User: The target is a bacterial HigA family addiction module antidote protein, with this sequence: MFRRAVHPGEILQGELAELDVTPTEFARQVDVPPNRVSQIIAGKRSVTSDTALRFGHWFGVDPQFWLNLQAQFDLAAAEESVGAAVRALPTAPNLS

The starting design is an 84-residue minibinder: MSEAERERRIRVAYRASKANYEYLADRVLSAVRRGERVESTDVSALRAAYEDLSKFAEKHRDEERVQRLLQLIKDLLELAEANA

The predicted pose of the binder on its target:
């Protein structure tokens, strides 16, 4: 069985629990609607570049750490959904 | 920067990188065990993970968990490239 890709919301939830900061309080501090944070924690909403900047600033890490997790999660989900169909499509011709 | 803030920054970077590493390790090692080629997207993701953590690790050379994870990512990347 393959381990599934981790949604950045799982990391966020764990870190907020470590710091004893509620998702609602975190949302206020990073100036986003509370439902955005709850949806990200639930894996229902993607971390965008805007959100990655806010999370990166608050946690003191490069926003790219958040974006890399999101990108990997999105690719894994896409592979499960359309991977076989996409692999059946042609690739660009070698014209050079 | 306080010691608590430094620890928080290290922990977040470490946990994010480790979660990504564990997923990619499962994919790469499974492919190698089955005699299959490692997907190019997995190689690219490992390369990006290595580069990102390397930058962080340079600022935190005394953090053993970060250095160990960086070496694990490097080793996995080399294996993935050899089997791409």
């Amino acid at each position: 069985m393959f381990r599934r890709a981790v949604h950045p919301g799982e990391i966020l939830q764990g870190e907020l629990a470590e710091l004893d900061v509620t998702p609602t309080e975190f949302a206020r501090q990073v100036d986003v609607p509370p439902n955005r944070v709850s949806q990200i924690i639930a894996g229902k909403r993607s971390v965008t570049s805007d959100t990655a900047l806010r999370f990166g600033h608050w946690f003191g890490v490069d926003p790219q750490f958040w974006l890399n997790l999101q990108a990997q999660f999105d690719l894994a989900a896409a592979e499960e959904s359309v991977g076989a169909a996409v692999r059946a499509l042609p690739t660009a011709p070698n014209l050079s | 920067m306080s010691e608590a803030e430094r620890e928080r920054r290290i922990r977040v970077a470490y946990r994010a990188s480790k979660a990504n590493y564990e997923y990619l390790a499962d994919r790469v090692l499974s492919a190698v065990r089955r005699g299959e080629r490692v997907e190019s997207t997995d190689v690219s993701a490992l390369r990006a993970a290595y580069e990102d953590l390397s930058k962080f690790a340079e600022k935190h050379r005394d953090e053993e968990r970060v250095q160990r994870l960086l070496q694990l990512i490097k080793d996995l990347l080399e294996l993935a490239e050899a089997n791409a």

Where do they meet?

Model: The binder's first helix runs from an acidic patch on the target (Glu15, Glu18), across a hydrophobic one (Phe59, Val61, Phe65, Leu69), to its N-terminal loop (Phe2 to Val6). The second helix lies against target Gln64, Phe65 and Asn68. All structures and binding outcomes here are computed, not measured. Each trial alters the template, meaning the best binder so far.

User: The first trial changes Tyr23 to Ala and Arg34 to Lys. The tyrosine touches target Arg3, Arg4, Ala5, Gln72 and Ala76; Arg34 has no stable contact. Does the binder hold on any differently?

Model: Yes, it is predicted to lose hold badly, with no reliable placement. Losing the ring that spans the target's loop and helix is the likely cause, though neither replacement is isolated.

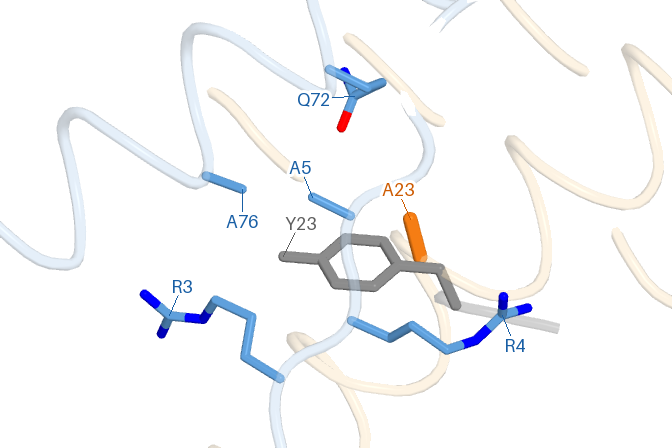
Tyr23 to Ala beside target Arg3, Arg4, Ala5, Gln72 and Ala76, with the old side chain gray, the new orange and target residues blue. Throughout, dashed lines are the polar contacts of just the one model drawn; the text counts only contacts that most of the models share.

User: Glu22 forms a salt bridge with target Arg3, while Asp26 touches target Phe2 and hydrogen-bonds to Arg3's backbone. True or false: Glu22 to Arg with Asp26 to Ala would boost affinity.

Model: False; predicted affinity plunges, and the binding position is uncertain. Removing both acids and setting a positive charge beside target Arg3 probably loosens this end.

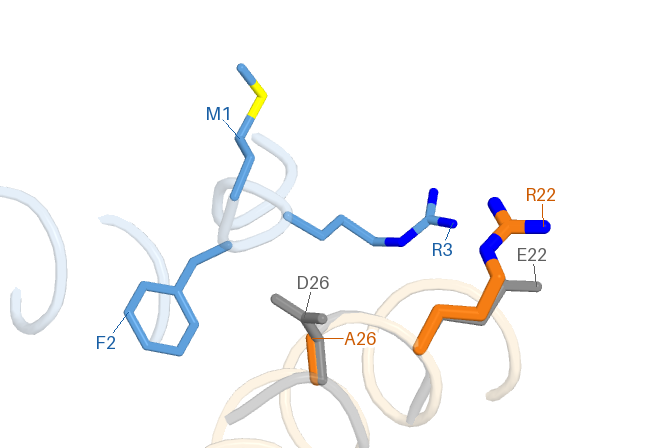
Glu22 to Arg and Asp26 to Ala, overlaid on the template's pose near target Met1, Phe2 and Arg3.

User: Ala13 rests against target Phe65, and Arg15 pairs with target Glu15 and Glu18. Determine whether binding rises after Ala13 to Phe with Arg15 to Tyr.

Model: No, predicted binding falls, and no dependable pose emerges. Crowding at 13, lost salt bridges at 15, or both could be responsible.

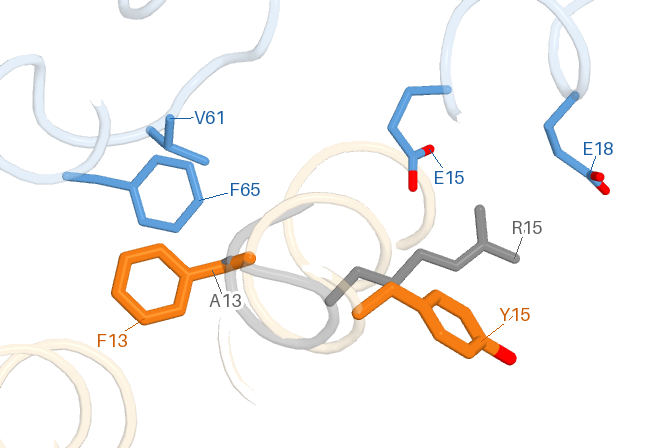
Ala13 to Phe and Arg15 to Tyr near target Glu15, Glu18, Val61 and Phe65.

User: Asn20 only grazes target Leu69 and Gln72. I'm deciding whether to order Asn20 to Gln. Does it bind better or worse than the template?

Model: Far better, by prediction, so it becomes the template. Gln20 settles against target Asn68, Leu69 and Gln72, and binder Val12 gains target Trp66. One extra methylene probably supplies reach while keeping the side chain slim and polar.

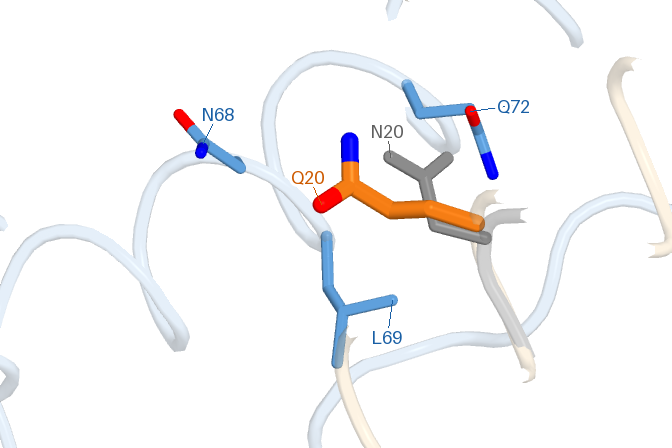
Asn20 to Gln beside target Asn68, Leu69 and Gln72.

User: Arg15 bridges to target Glu15 and Glu18, and Thr41, on the second helix, touches target Leu75. Tell me plainly whether Arg15 to Thr with Thr41 to Leu helps or harms.

Model: It harms predicted binding. Thr15 touches target Ile11 and hydrogen-bonds to target Glu15, while Leu41 keeps the existing contact. A neutral hydroxyl may be a poor substitute for the salt bridges, although Leu41 could contribute.

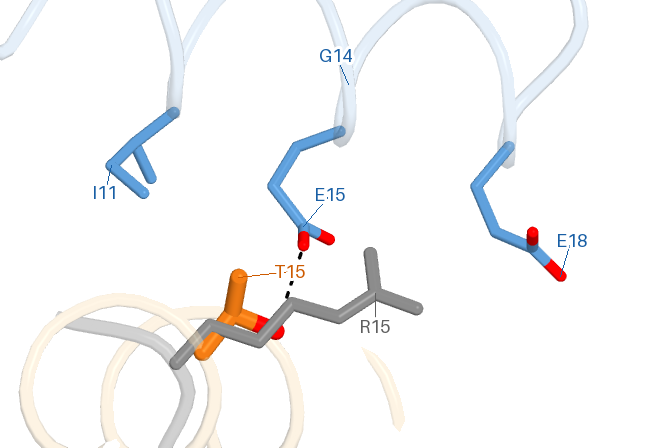
Arg15 to Thr near target Ile11, Gly14, Glu15 and Glu18.

User: Ala16 contacts target Phe65 and Leu69, and Glu22 pairs with target Arg3. Describe how Ala16 to Gly with Glu22 to Leu compares with the template.

Model: It is modelled to bind far more weakly, without a trustworthy pose. Glycine removes a hydrophobic contact and tends to destabilize helices, while leucine cannot form the salt bridge. Either may matter.

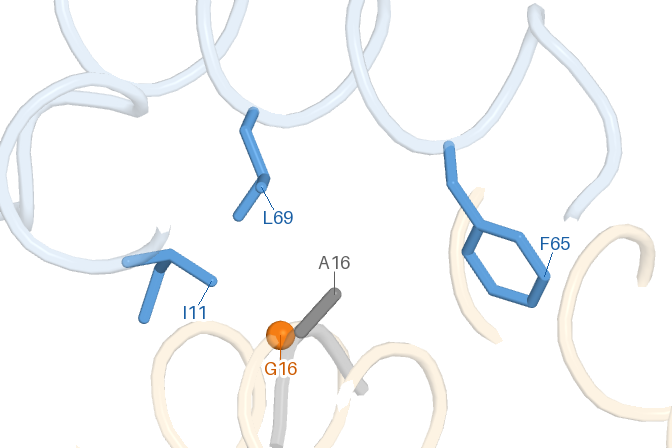
Ala16 to Gly near target Ile11, Phe65 and Leu69.

User: Ala13 lies against target Phe65. If we swap Ala13 to Leu alone, does the hold change?

Model: Yes, the predicted hold is much weaker. Leu13 still touches target Phe65, but binder Val12 loses target Val61, and Gln20 loses target Asn68 and Gln72. The extra bulk seems to shift the helix out of place.

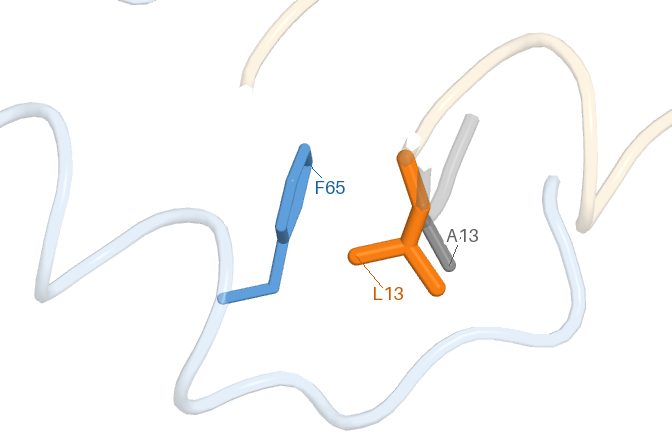
Ala13 to Leu beside target Phe65.

User: Ala19 sits against target Val6. True or false: Ala19 to Gly would boost affinity.

Model: False; computed affinity goes down. Gly19 only brushes target Val6 and Gln72, and binder Gln20 loses target Asn68. The methyl group probably both fills a small space and steadies the helix.

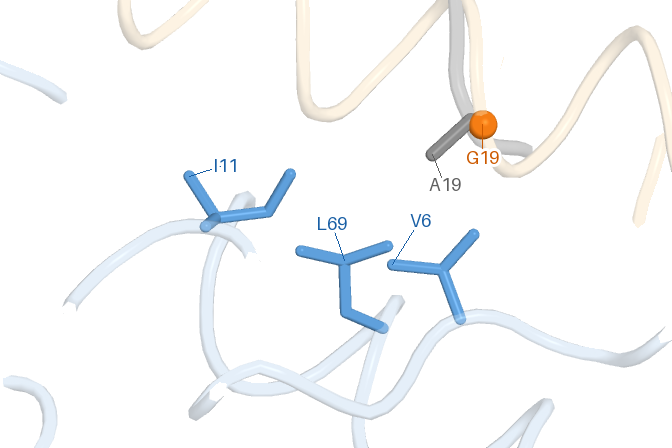
Ala19 to Gly near target Val6, Ile11 and Leu69.

User: Val12 nestles among target Glu15, Phe59, Val61 and Trp66, and Arg15 pairs with the acidic patch. Does binding rise after Val12 to Ile with Arg15 to Pro?

Model: No, it falls steeply in the prediction, leaving the placement uncertain. Proline removes the charge and probably disrupts the helix, so this says little about isoleucine.

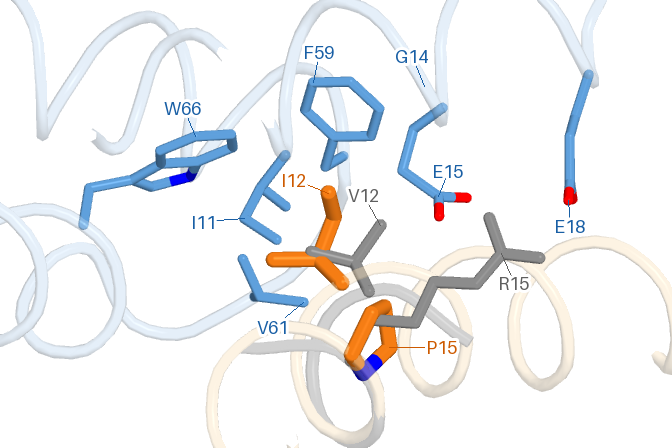
Val12 to Ile and Arg15 to Pro near target Ile11, Glu15, Glu18, Phe59, Val61 and Trp66.

User: Tyr23 contacts target Arg4, Ala5, Gln72 and Ala76, while Ser30 skims target Met1 and Phe2. Should I order Tyr23 to Glu with Ser30 to Ile over the template?

Model: Predicted binding is far worse, with no convincing pose. Despite the target arginines nearby, an acid probably cannot replace the ring's broad surface. Ile30's share is unknown.

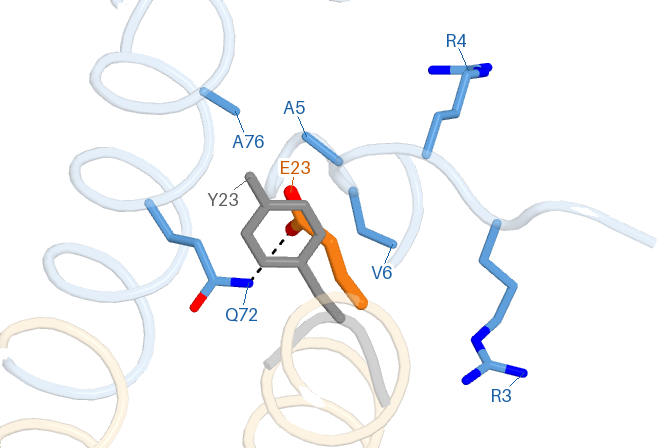
Tyr23 to Glu near target Arg3, Arg4, Ala5, Val6, Gln72 and Ala76.

User: Arg11 forms a salt bridge with target Glu15 and touches target Glu18; Ala13 meets target Phe65. Does Arg11 to Ser with Ala13 to Leu help or harm?

Model: It harms, according to the prediction. Ser11 hydrogen-bonds to both glutamates and Leu13 keeps target Phe65, but binder Gln20 loses target Asn68 and Leu69. Leu13 alone has a larger predicted cost, so the serine may partly relieve a poor fit.

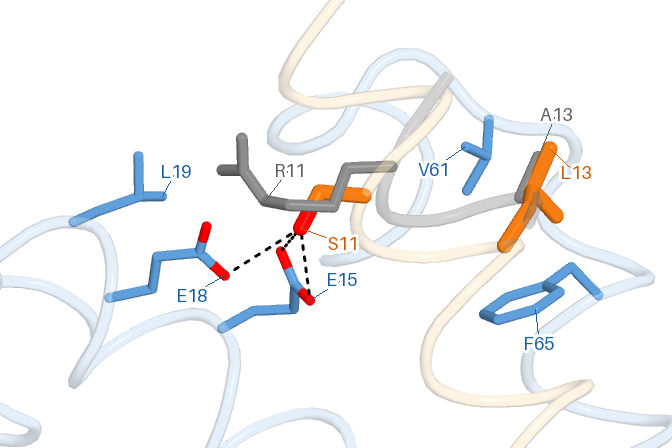
Arg11 to Ser and Ala13 to Leu near target Glu15, Glu18, Leu19, Val61 and Phe65.

User: Arg11 pairs with target Glu15, and Asp26 contacts target Phe2 and Arg3. Describe how Arg11 to Glu with Asp26 to Gly binds.

Model: It is expected to bind far more weakly than the template. Glu11 puts a negative charge close to target Glu15, and Gly26 hardly reaches target Phe2. Repulsion and the lost hold on the loop may both count.

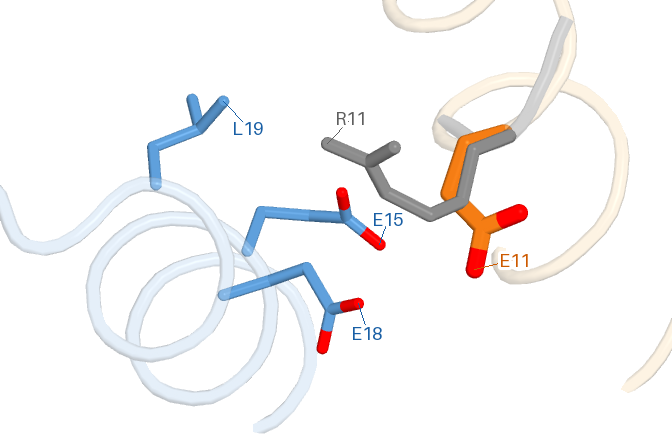
Arg11 to Glu near target Glu15, Glu18 and Leu19.

User: Gln20 lies against target Asn68, Leu69 and Gln72. With Gln20 to Tyr, does the binder hold on differently?

Model: Yes, it loses much of its predicted hold. Tyr20 touches the same residues, but binder Val12 loses target Trp66 and Asp52 loses target Gln64. The ring may be too bulky, although these modest changes don't fully explain the drop.

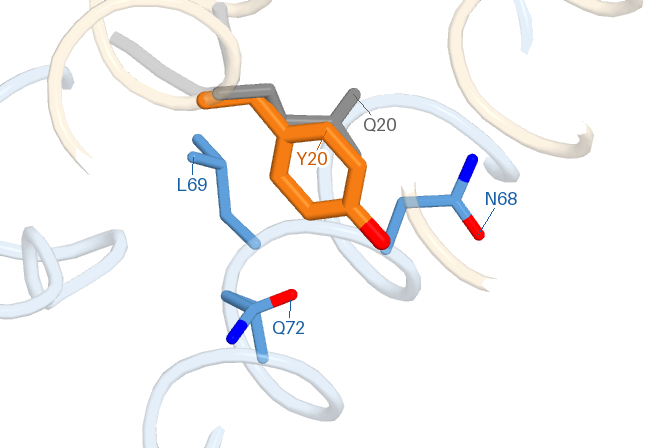
Gln20 to Tyr beside target Asn68, Leu69 and Gln72.

User: Ala16 touches target Phe65 and Leu69, while Leu29 makes no lasting contact. True or false: Ala16 to Leu with Leu29 to Glu would boost affinity.

Model: True, predicted affinity climbs sharply, and both replacements enter the template. Leu16 reaches target Ile11, Phe65 and Trp66, though binder Gln20 loses target Asn68 and Leu69. Glu29 still has no steady partner. Filling a hydrophobic pocket is the likely explanation, but the pair is not separated.

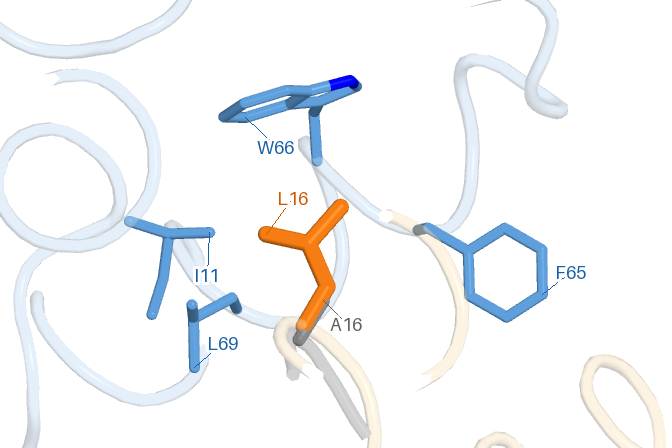
Ala16 to Leu near target Ile11, Phe65, Trp66 and Leu69.

User: Leu16 now sits among target Ile11, Phe65 and Trp66, and Ser17 grazes target Phe65. Determine whether binding rises after Leu16 to Ala with Ser17 to Ile.

Model: No, computed binding falls a long way. Ala16 touches only target Leu69, and Ile17 meets target Phe65, which binder Leu53 loses. Bulk next door apparently cannot make up for the emptied pocket, and may itself interfere.

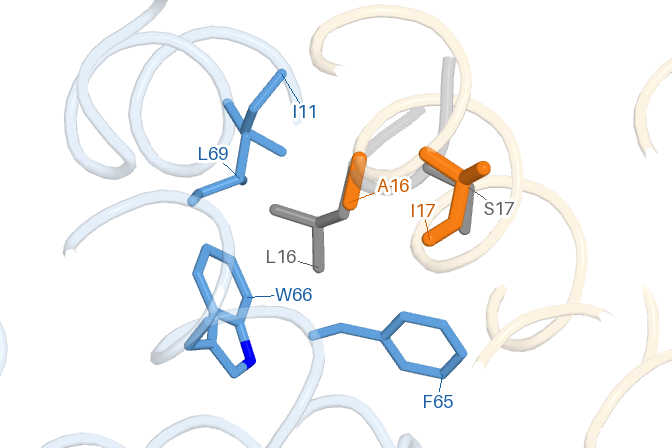
Leu16 to Ala and Ser17 to Ile near target Ile11, Phe65, Trp66 and Leu69.

User: Asp26 hydrogen-bonds to the backbone of target Arg3, and Ala48 just brushes target Asn68. If I order Asp26 to Tyr with Ala48 to Ser, is binding better or worse?

Model: Neither; it is predicted to be about the same, and the template stays. Tyr26 lies against target Phe2 and Arg3, perhaps offsetting the lost hydrogen bond. Ser48 remains marginal.

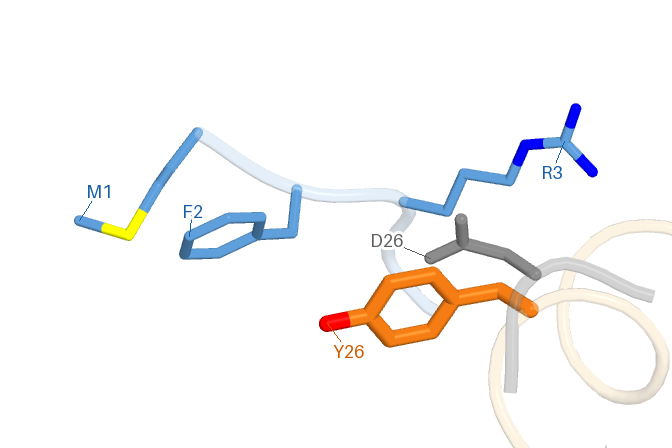
Asp26 to Tyr beside target Met1, Phe2 and Arg3.

User: On the second helix, Ala45 has no regular contact and Ala48 skims target Asn68. Tell me whether Ala45 to Leu with Ala48 to Pro helps or harms.

Model: It helps predicted binding, and both are carried forward. Leu45 reaches target Gln72 and Leu75, while binder Thr41 loses the latter. Binder Gln20 regains target Asn68 and Leu69 and hydrogen-bonds to Gln72. Pro48 hardly touches the target, so leucine's added surface is a plausible cause, though proline could be adjusting the helix.

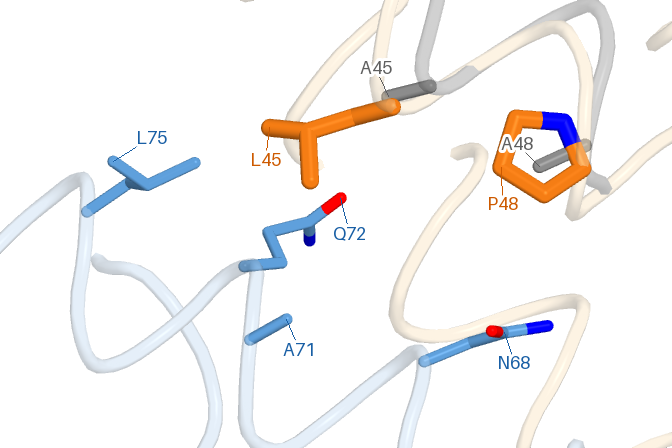
Ala45 to Leu and Ala48 to Pro near target Asn68, Ala71, Gln72 and Leu75.

User: Arg11 pairs with target Glu15, and Leu16 contacts target Ile11, Phe65 and Trp66. How does Arg11 to Tyr with Leu16 to Pro compare with the template?

Model: It is predicted to bind far more weakly, with no reliable pose. The salt bridge and pocket-filling side chain both disappear, and proline probably distorts the helix.

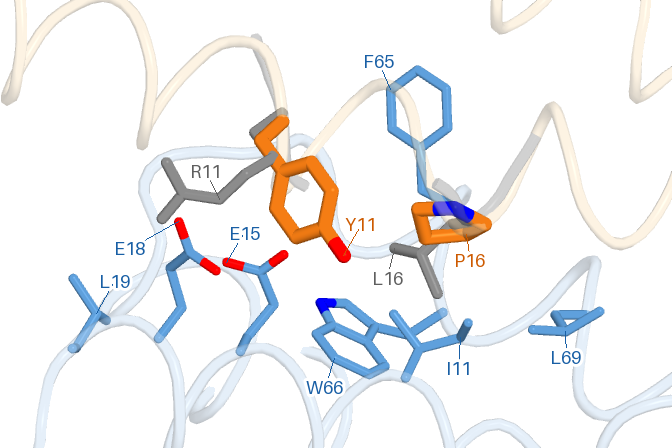
Arg11 to Tyr and Leu16 to Pro, overlaid on the template's pose near target Ile11, Glu15, Glu18, Phe65 and Trp66.

User: Which design is best overall, and what does this target want?

Model: The best combines Ala16 to Leu, Asn20 to Gln, Leu29 to Glu, Ala45 to Leu and Ala48 to Pro. It is predicted to bind far better than the start, with a confidently modelled interface: MSEAERERRIRVAYRLSKAQYEYLADRVESAVRRGERVESTDVSLLRPAYEDLSKFAEKHRDEERVQRLLQLIKDLLELAEANA

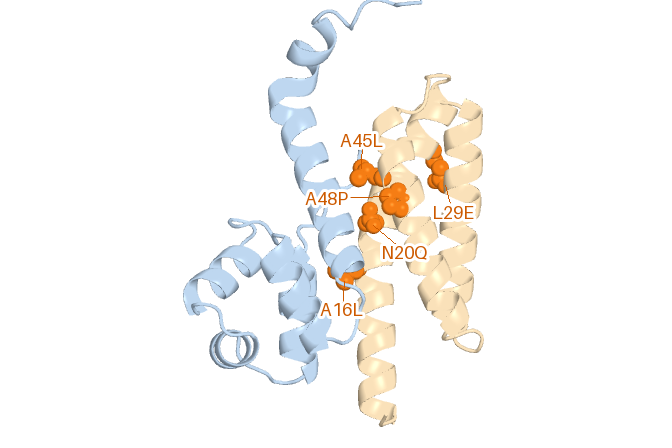
The final complex, with the target pale blue, the binder pale orange and side chains that differ from the start as orange spheres.

The predictions favor an unbroken first helix with Leu16 in the pocket of target Ile11, Phe65 and Trp66, and a slim, polar Gln20 reaching target Gln72. Alanine suits binder positions 13 and 19. Tyr23 appears to anchor the target's loop, Arg11 and Arg15 complement its acidic patch, and Glu22 with Asp26 or Tyr26 suits target Arg3. On the second helix, Leu45 extends the interface to target Leu75, while Leu53 and Phe56 cover target Phe65.

They disfavor bulk at 13, tyrosine at 20 and glycine at 19. From paired replacements, and so less certainly, they also argue against losing the ring at 23, facing the target's charges with like charges, and placing glycine or proline in the first helix's binding face.